Fitting an antibody to the basic strands of ribosomal protein uS17

How do you grip a surface that is both positively charged and greasy? The site considered here, on the bacterial small ribosomal subunit protein uS17, consists mostly of strands where lysines and arginines lie among aliphatic and aromatic side chains. A binder has to cover the nonpolar groups without leaving the charges beside them cut off from water and unpaired.

The target sequence is: MNTKEPHKRLVQGKVISKFAEKSAVILVERKVVHEKYRKIVKKFKKYTIHDENNQVKVGDFVSAIECRPLSKTKSFTLKEILVVGV

The starting binder is an antibody Fv: VH: QVQLVQSGAEVKKPGASVKVSCKGSGYNIALHFMHWVRQAPGQRLEWIGEIIAFVDSTKYNQKFKGRVTLTVDISASTAYMELSSLRSEDTAVYYCAREPLPTHYNFLDIWGQGTLVTVSS VL: DVVMTQSPLSLPVTPGEPASISCRSSQSLVDSDGDTELNWYLQKPGQSPQLLIYGASNRASGVPDRFSGSGSGTDFTLKISRVEAEDVGVYYCMQDFDVPPTFGQGTKVEIK

Predicted complex (target, then binder):
């Protein structure tokens, strides 16, 4: 097969919710380029991530990697806890 | 039951300030974005800014930067919008509205009842 | 700022008939995840806005299935398959792709 595998996207953000087992919501700050003005602004987006072992806590700063959709809202899985929250 | 209840109508003179409160109940106000939106009579809705206390972040519409301050008192479960140097053009209904969790999309699911601010000499 | 343009601005309808509202953005509303950041709100007379549609096509909780949203990129449509008397009010599209979020002019739907 001569096609490249899709690049899996990495997101990083602070855990703001553990609303269910094996699930967390992270708040990710992203750069958005203004097409008309050619400037960069920062905008937040919430991501629901899969946490198979229930490792994360509210306040942790984590990375998550794109995966096959696990549900309508969950297409990322925990990769690493980068900073443990207080 | 998630609910946003705003403070009552205000009448102000040009040059004054107004501070509108928005009390949230049934959820943790600190973990959700709170947005402020206004609507002048007969006009479209206009976004003022957003705040999320948990990450200590505020963003403002540049149109209002320098005149608007958004804050959250977590212990009172209350968000505030303060608009200074009022002009007659600031006469509008001011709304607070929150983003829900958990969601991938950015939308405003619960709105306060609105607060009429009238600026007249 | 992203400019949102609605048409028509006034839409008189007969109950039981369909209605269609157009919204156009000055730039694409598709973000880097492939999500379309376009929402529809209804403001009934004397009330706060209420969410109808998010992500261009997803009905909010409690919204009747006679409401549907469609579109991609820059062109969006809200349809009401059978208008009811309770559907009167001003309909706004809103982009939340960029800062500041911006609203269309509104489409006033009223009974003939």
């Amino acid at each position: 097969m001569n096609t490249k595998e899709p690049h899996k996207r990495l997101v990083q953000g602070k855990v703001i919710s553990k609303f269910a087992e094996k699930s967390a919501v992270i708040l990710v700050e992203r750069k958005v380029v203004h097409e008309k003005y050619r400037k960069i602004v920062k905008k937040f987006k919430k991501y629901t991530i899969h946490d198979e072992n229930n490792q994360v806590k509210v306040g942790d700063f984590v990375s998550a990697i794109e995966c096959r959709p696990l549900s309508k809202t969950k297409s990322f899985t925990l990769k690493e806890i980068l900073v443990v929250g207080v | 039951q998630v609910q946003l209840v705003q403070s009552g109508a205000e009448v102000k003179k040009p040059g004054a300030s107004v501070k509108v409160s928005c009390k949230g109940s049934g959820y943790n106000i600190a973990l959700h974005f709170m947005h402020w939106v206004r609507q002048a009579p007969g006009q479209r809705l206009e976004w003022i800014g957003e705040i999320i206390a948990f990450v200590d972040s505020t963003k403002y519409n540049q149109k209002f930067k320098g005149r608007v301050t958004l804050t959250v008192d977590i212990s009172a479960s209350t968000a505030y919008m303060e608009l200074s140097s009022l002009r007659s053009e600031d006469t509008a209904v001011y709304y607070c509205a929150r983003e829900p969790l958990p969601t991938h999309y950015n939308f405003l699911d619960i709105w306060g009842q609105g607060t009429l601010v009238t600026v007249s000499s | 700022d992203v400019v949102m343009t609605q048409s028509p601005l006034s839409l008189p309808v007969t109950p039981g008939e369909p209605a269609s509202i157009s919204c156009r953005s000055s730039q694409s509303l598709v973000d880097s995840d492939g999500d379309t950041e376009l929402n529809w709100y209804l403001q009934k007379p004397g009330q706060s806005p209420q969410l109808l549609i998010y992500g261009a096509s997803n009905r909010a909780s409690g919204v009747p299935d006679r409401f549907s949203g469609s579109g991609s990129g820059t062109d969006f449509t809200l349809k009401i398959s059978r208008v009811e008397a309770e559907d009167v009010g001003v309909y706004y599209c809103m982009q939340d792709f960029d800062v500041p979020p911006t609203f269309g002019q509104g489409t006033k739907v009223e009974i003939k």

Nothing here has been measured, and every structure and outcome comes from a predictive model. Binder residues carry H: for the heavy chain or L: for the light chain, and residues without a prefix belong to the target. Numbering runs sequentially along each chain and follows no antibody scheme.

In the starting model, H:Phe33, H:Phe54 and H:Val55 cover nonpolar target residues including Ile16, Leu27 and Phe44. Acidic side chains in CDR-L1 surround Lys45, while H:Glu99 pairs with Lys46 and L:Asp96 with Lys43. Each candidate is made from, and compared with, the best design so far, called the current lead.

Q: What does H:Y105F, which removes a hydroxyl in CDR-H3, do to the starting design?

A: Predicted binding is unchanged. Tyrosine and phenylalanine both only graze Lys46, so the hydroxyl seems to have little work to do at the interface. The starting design remains the current lead.

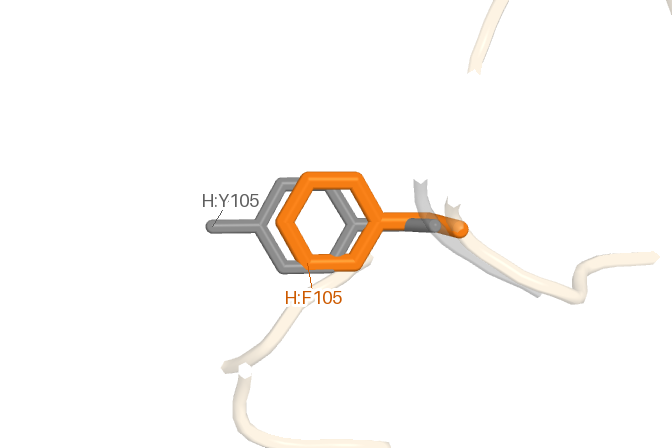
The H:Y105F edit, with the old side chain in gray and the new in orange; target residues, blue in close-ups, are too distant to appear here. These views use one predicted model apiece and draw its polar contacts as dashes; the description keeps to bonds found in a majority of the models.

Q: How does L:V99T in CDR-L3 fare?

A: It is predicted to be tolerated, with no gain, and is not kept. L:Val99 rests against Lys43, whereas threonine, similar in shape but more polar, only brushes Lys42 and Lys43. Loosening this contact appears to cost little.

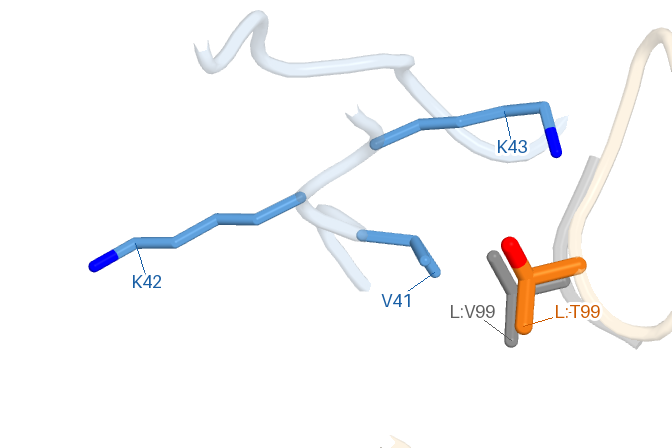
L:V99T beside target Val41, Lys42 and Lys43.

Q: What happens with H:V55N in CDR-H2?

A: This candidate scores below the current lead and is dropped. H:Val55 lies against Leu27, and with asparagine the model finds no reliable binding arrangement. A polar amide is plausibly a poor partner for leucine, though the new contacts are too uncertain to confirm that.

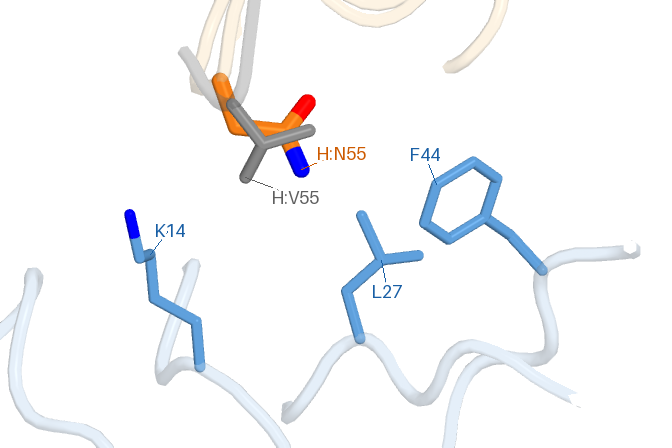
H:V55N with target Lys14, Leu27 and Phe44.

Q: What about enlarging a CDR-L3 ring with L:F97W?

A: The edit is predicted to be harmless but brings no benefit. Tryptophan leans on Val32 just as phenylalanine does, and the larger ring finds no additional partner. The current lead stands.

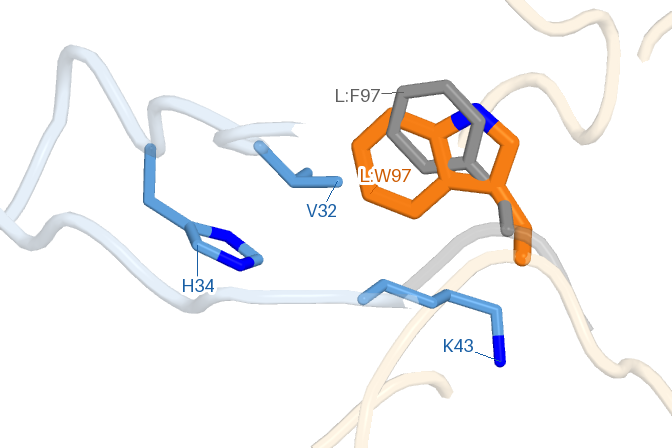
L:F97W near target Val32, His34 and Lys43.

Q: How does H:P100G in CDR-H3 affect the design?

A: Predicted binding is improved, and this candidate becomes the current lead. The proline hardly reaches Lys46, but the glycine makes a hydrogen bond to it through its backbone. Glycine allows conformations that proline's ring forbids, which may let the loop settle against the lysine. Elsewhere, H:Leu31 gains contact with Val58, while H:Lys59 loses its salt bridge to Glu29 and its contact with Phe44.

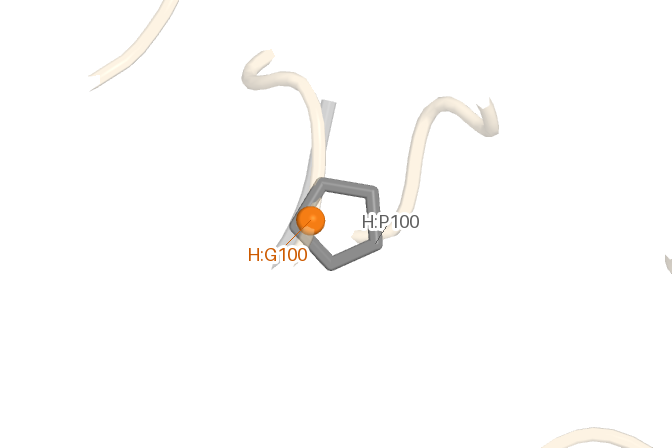
H:P100G, with no target residue near enough to be drawn.

Q: What follows from shortening a CDR-H2 side chain with H:I52V?

A: The edit is predicted to be severely damaging and is discarded. H:Ile52 makes only glancing contact with Leu27, yet with valine the model cannot place the binder with confidence. So light a contact does not explain so large a loss. The isoleucine may support the loop that carries H:Phe54 and H:Val55.

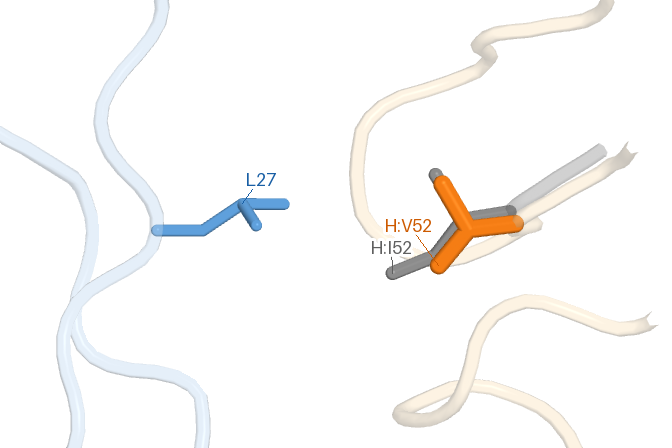
H:I52V next to target Leu27.

Q: Where does H:P102I, in CDR-H3, leave the design?

A: It scores above the current lead and replaces it, with H:P100G retained. H:Pro102 sits against Phe19 and makes a backbone hydrogen bond to Thr48, whereas isoleucine has no consistent target partner. H:Phe54 picks up Val15, but contacts are lost between H:Leu31 and Val58, H:Lys59 and the Lys42 backbone, and H:Leu101 and Lys46. These changes do not account for the gain, which might come from a less constrained loop.

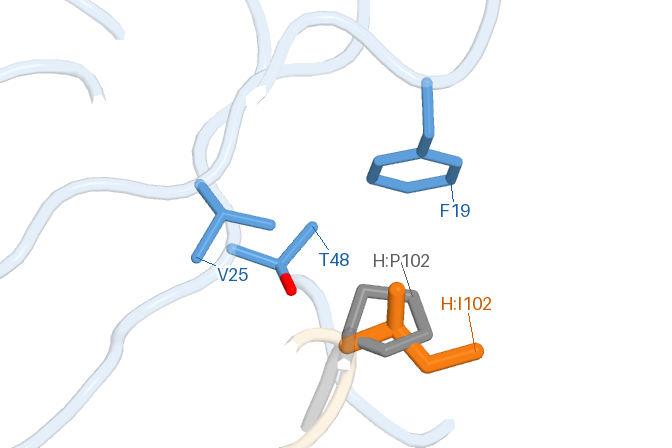
H:P102I with target Phe19, Val25 and Thr48.

Q: What does L:V99T do alongside the two CDR-H3 edits?

A: Predicted binding is again about the same, so valine stays. Threonine loosens the contact with Lys43 much as before, and H:Lys59 recovers its hydrogen bond to the Lys42 backbone without any net benefit.

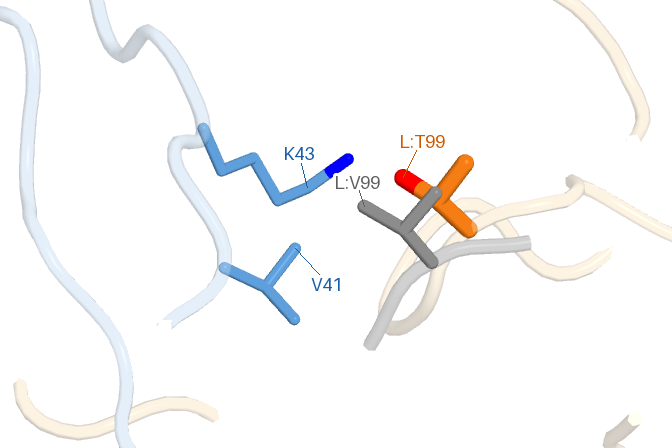
L:V99T beside target Val41 and Lys43.

Q: And its CDR-L3 neighbor, with L:P100T?

A: This edit is predicted to be advantageous and joins the current lead. The proline has no lasting target contact, and threonine only skims His34. More changes on the heavy chain, where H:Gln62 meets Tyr37 and H:Lys59 hydrogen bonds to the Lys42 backbone, although it also nears the like charge of Lys43. Meanwhile L:Asp31 loses a salt bridge to Arg30. The benefit may come from a shift in how the whole Fv sits.

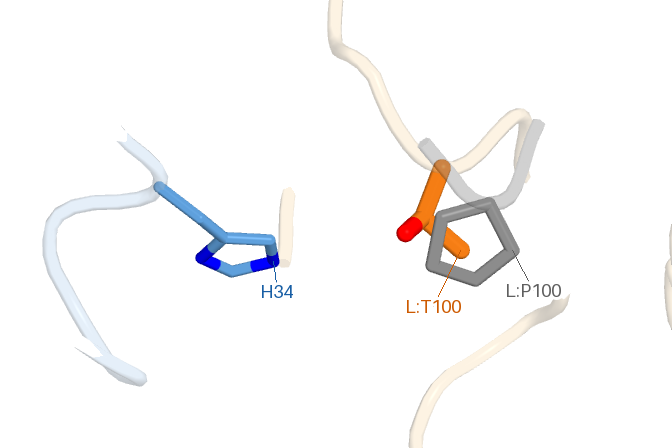
L:P100T near target His34.

Q: What comes of adding an acid to CDR-L1 with L:S32D?

A: The candidate scores about level with the current lead and is set aside. Serine hydrogen bonds to Arg30, while aspartate gives up that bond and only just reaches Arg9. No salt bridge forms, which suggests that extra negative charge needs suitable geometry to help, even on a basic surface.

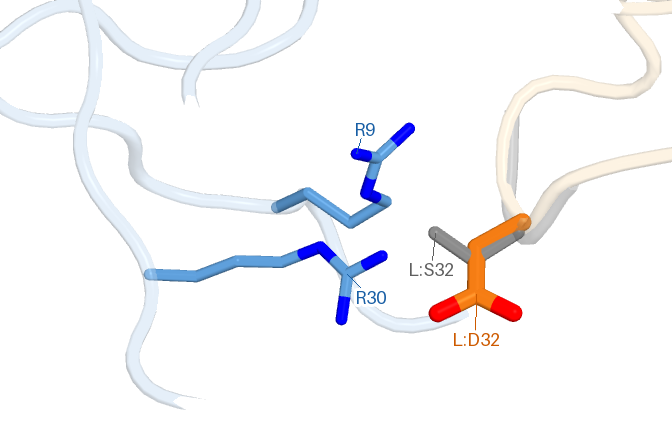
L:S32D with target Arg9 and Arg30.

Q: How does H:I102L, which moves a branch point in CDR-H3, compare?

A: It is predicted to be neutral, and isoleucine is retained. In this background either isomer makes only marginal contact with Lys46, though with leucine the adjacent H:Leu101 gains contact with Ile16. The tie fits the idea that losing proline matters more here than the exact shape of its replacement.

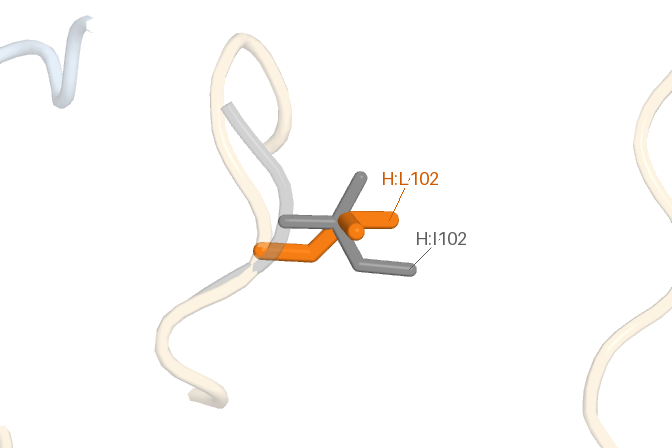
H:I102L, with no target residue within drawing range.

Q: What is the effect of a positive charge in CDR-L3, through L:F97R?

A: Predicted binding is essentially unchanged, and the edit is not adopted. In the current lead L:Phe97 merely brushes Lys43, and arginine does the same. The position seems peripheral enough to accept even a charge that matches the target's.

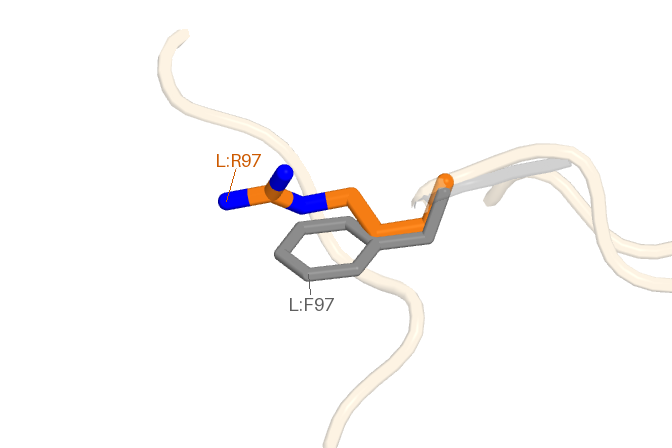
L:F97R, with no target residue close enough to show.

Q: What happens when L:D31G removes a CDR-L1 side chain?

A: Predicted binding is sharply reduced, so the aspartate stays. Its salt bridge to Lys45 disappears, and glycine offers no stable contact in return. H:Gln62 also leaves Tyr37, H:Thr103 trades Val25 and Lys46 for Thr73 and the Thr48 backbone, and H:Leu101 gains Ile16. The lost charge pair is the likeliest cause, and the other acids nearby apparently cannot make up for it.

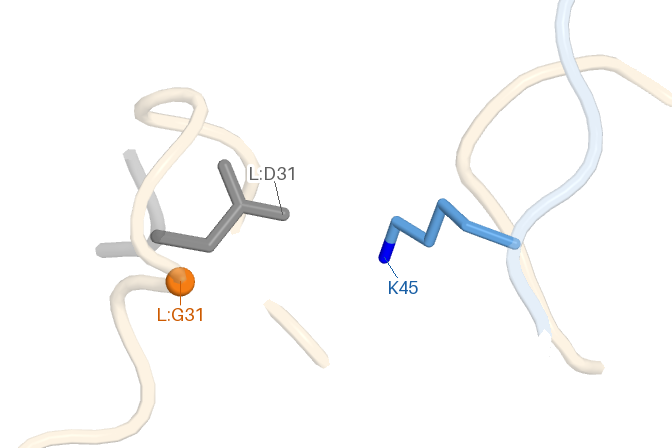
L:D31G and target Lys45.

Q: How does the design respond to H:T103W in CDR-H3?

A: The edit is predicted to impair binding and is rejected. H:Thr103 nestles among Val25, Lys46, Tyr47 and Thr48, and hydrogen bonds to Thr48. Tryptophan lies against Thr48 and Thr73 but loses the bond and the other neighbors, probably because it is too bulky for the space. A new contact between H:Leu101 and Ile16 does not compensate.

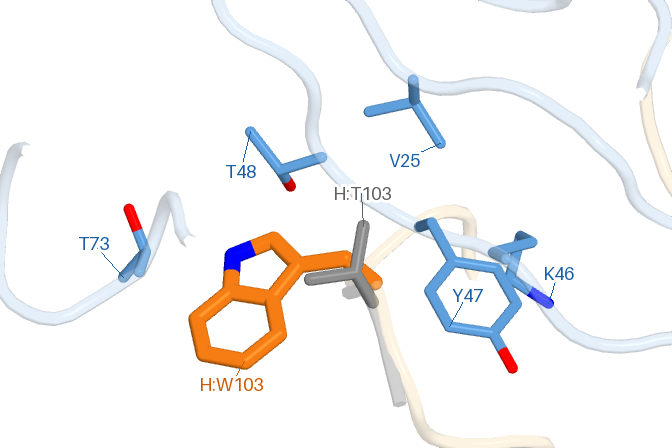
H:T103W among target Val25, Lys46, Tyr47, Thr48 and Thr73.

Q: What about tyrosine at the same position, H:T103Y?

A: This too is predicted to be harmful, and threonine remains. Its close fit and hydrogen bond give way to a faint touch on Lys46, while H:Leu101 again meets Ile16. Tyrosine has a hydroxyl, but at the far end of a ring it presumably cannot stand in for threonine's.

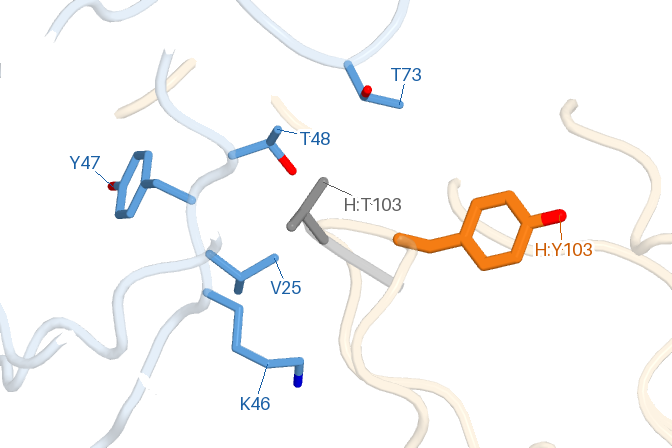
H:T103Y with target Val25, Lys46, Tyr47, Thr48 and Thr73.

Q: What does exchanging an acid for a ring in CDR-L1, L:D33F, do?

A: The candidate scores far below the current lead and is not kept. L:Asp33 forms salt bridges with Arg9 and Lys45, and both touches and hydrogen bonds to Tyr47. Phenylalanine lies against Arg9, Tyr47 and Phe76 but can make none of those polar bonds. Elsewhere, H:Leu31 gains Val58, while H:Thr103 loses its packing with Val25 and Lys46 and shifts its hydrogen bonding to the Lys46 and Thr48 backbone. Nonpolar contact seems a poor substitute for pairing these charges.

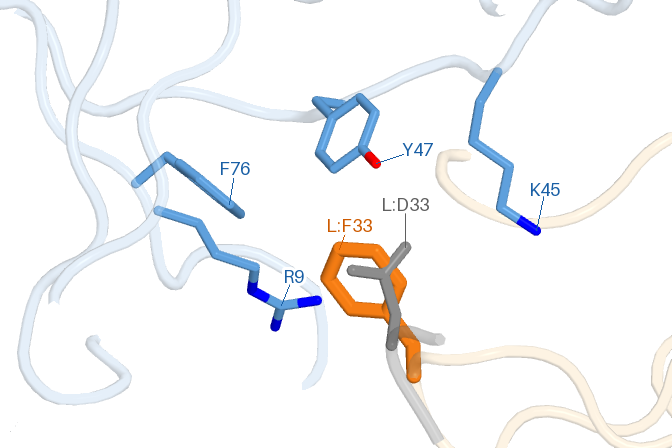
L:D33F with target Arg9, Lys45, Tyr47 and Phe76.

The best design overall is H:P100G/H:P102I/L:P100T. Its predicted binding is greatly improved over the start, and its interface is modelled with confidence.

Its sequence is: VH: QVQLVQSGAEVKKPGASVKVSCKGSGYNIALHFMHWVRQAPGQRLEWIGEIIAFVDSTKYNQKFKGRVTLTVDISASTAYMELSSLRSEDTAVYYCAREGLITHYNFLDIWGQGTLVTVSS VL: DVVMTQSPLSLPVTPGEPASISCRSSQSLVDSDGDTELNWYLQKPGQSPQLLIYGASNRASGVPDRFSGSGSGTDFTLKISRVEAEDVGVYYCMQDFDVTPTFGQGTKVEIK

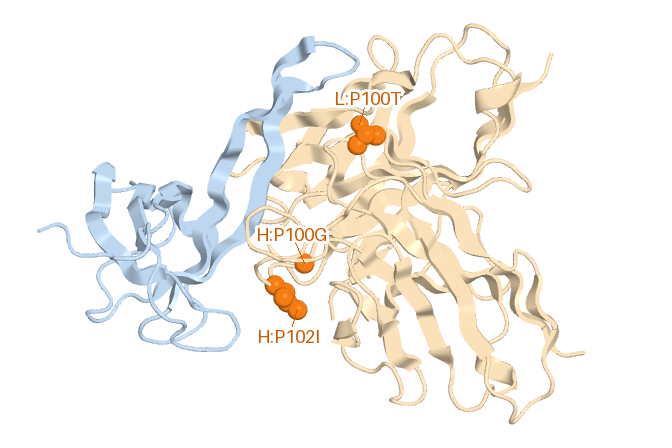
The whole final complex, with the target in pale blue, the binder in pale orange and the edits H:P100G/H:P102I/L:P100T as orange spheres.

For this target, the predictions favor well-placed acids facing the basic residues. L:Asp31 and L:Asp33, which share Lys45, have the strongest support, since the replacement tried at each is very costly. The final model also pairs L:Asp35 with Lys45, L:Asp96 with Lys43 and H:Glu99 with Lys46, though no edit tests these.

The nonpolar patch around Ile16, Leu27 and Phe44 is covered by hydrophobic side chains at H:Leu31, H:Phe33, H:Phe54 and H:Val55, and H:Ile52 appears important despite little direct contact. Along the strand from Lys45 to Thr48, the predictions favor the small, hydrogen-bonding H:Thr103, next to H:His104, whose backbone pairs with that of Lys46. They also favor replacing the three prolines tested in CDR-H3 and CDR-L3, possibly because the loops can then adjust to the surface.

The changes to avoid are removing either key aspartate, putting a polar amide at H:Val55, shortening H:Ile52 and placing a large ring at H:Thr103. The edits tried at H:Tyr105, L:Ser32, L:Phe97 and L:Val99 leave predicted binding about the same, so those positions appear to offer some freedom.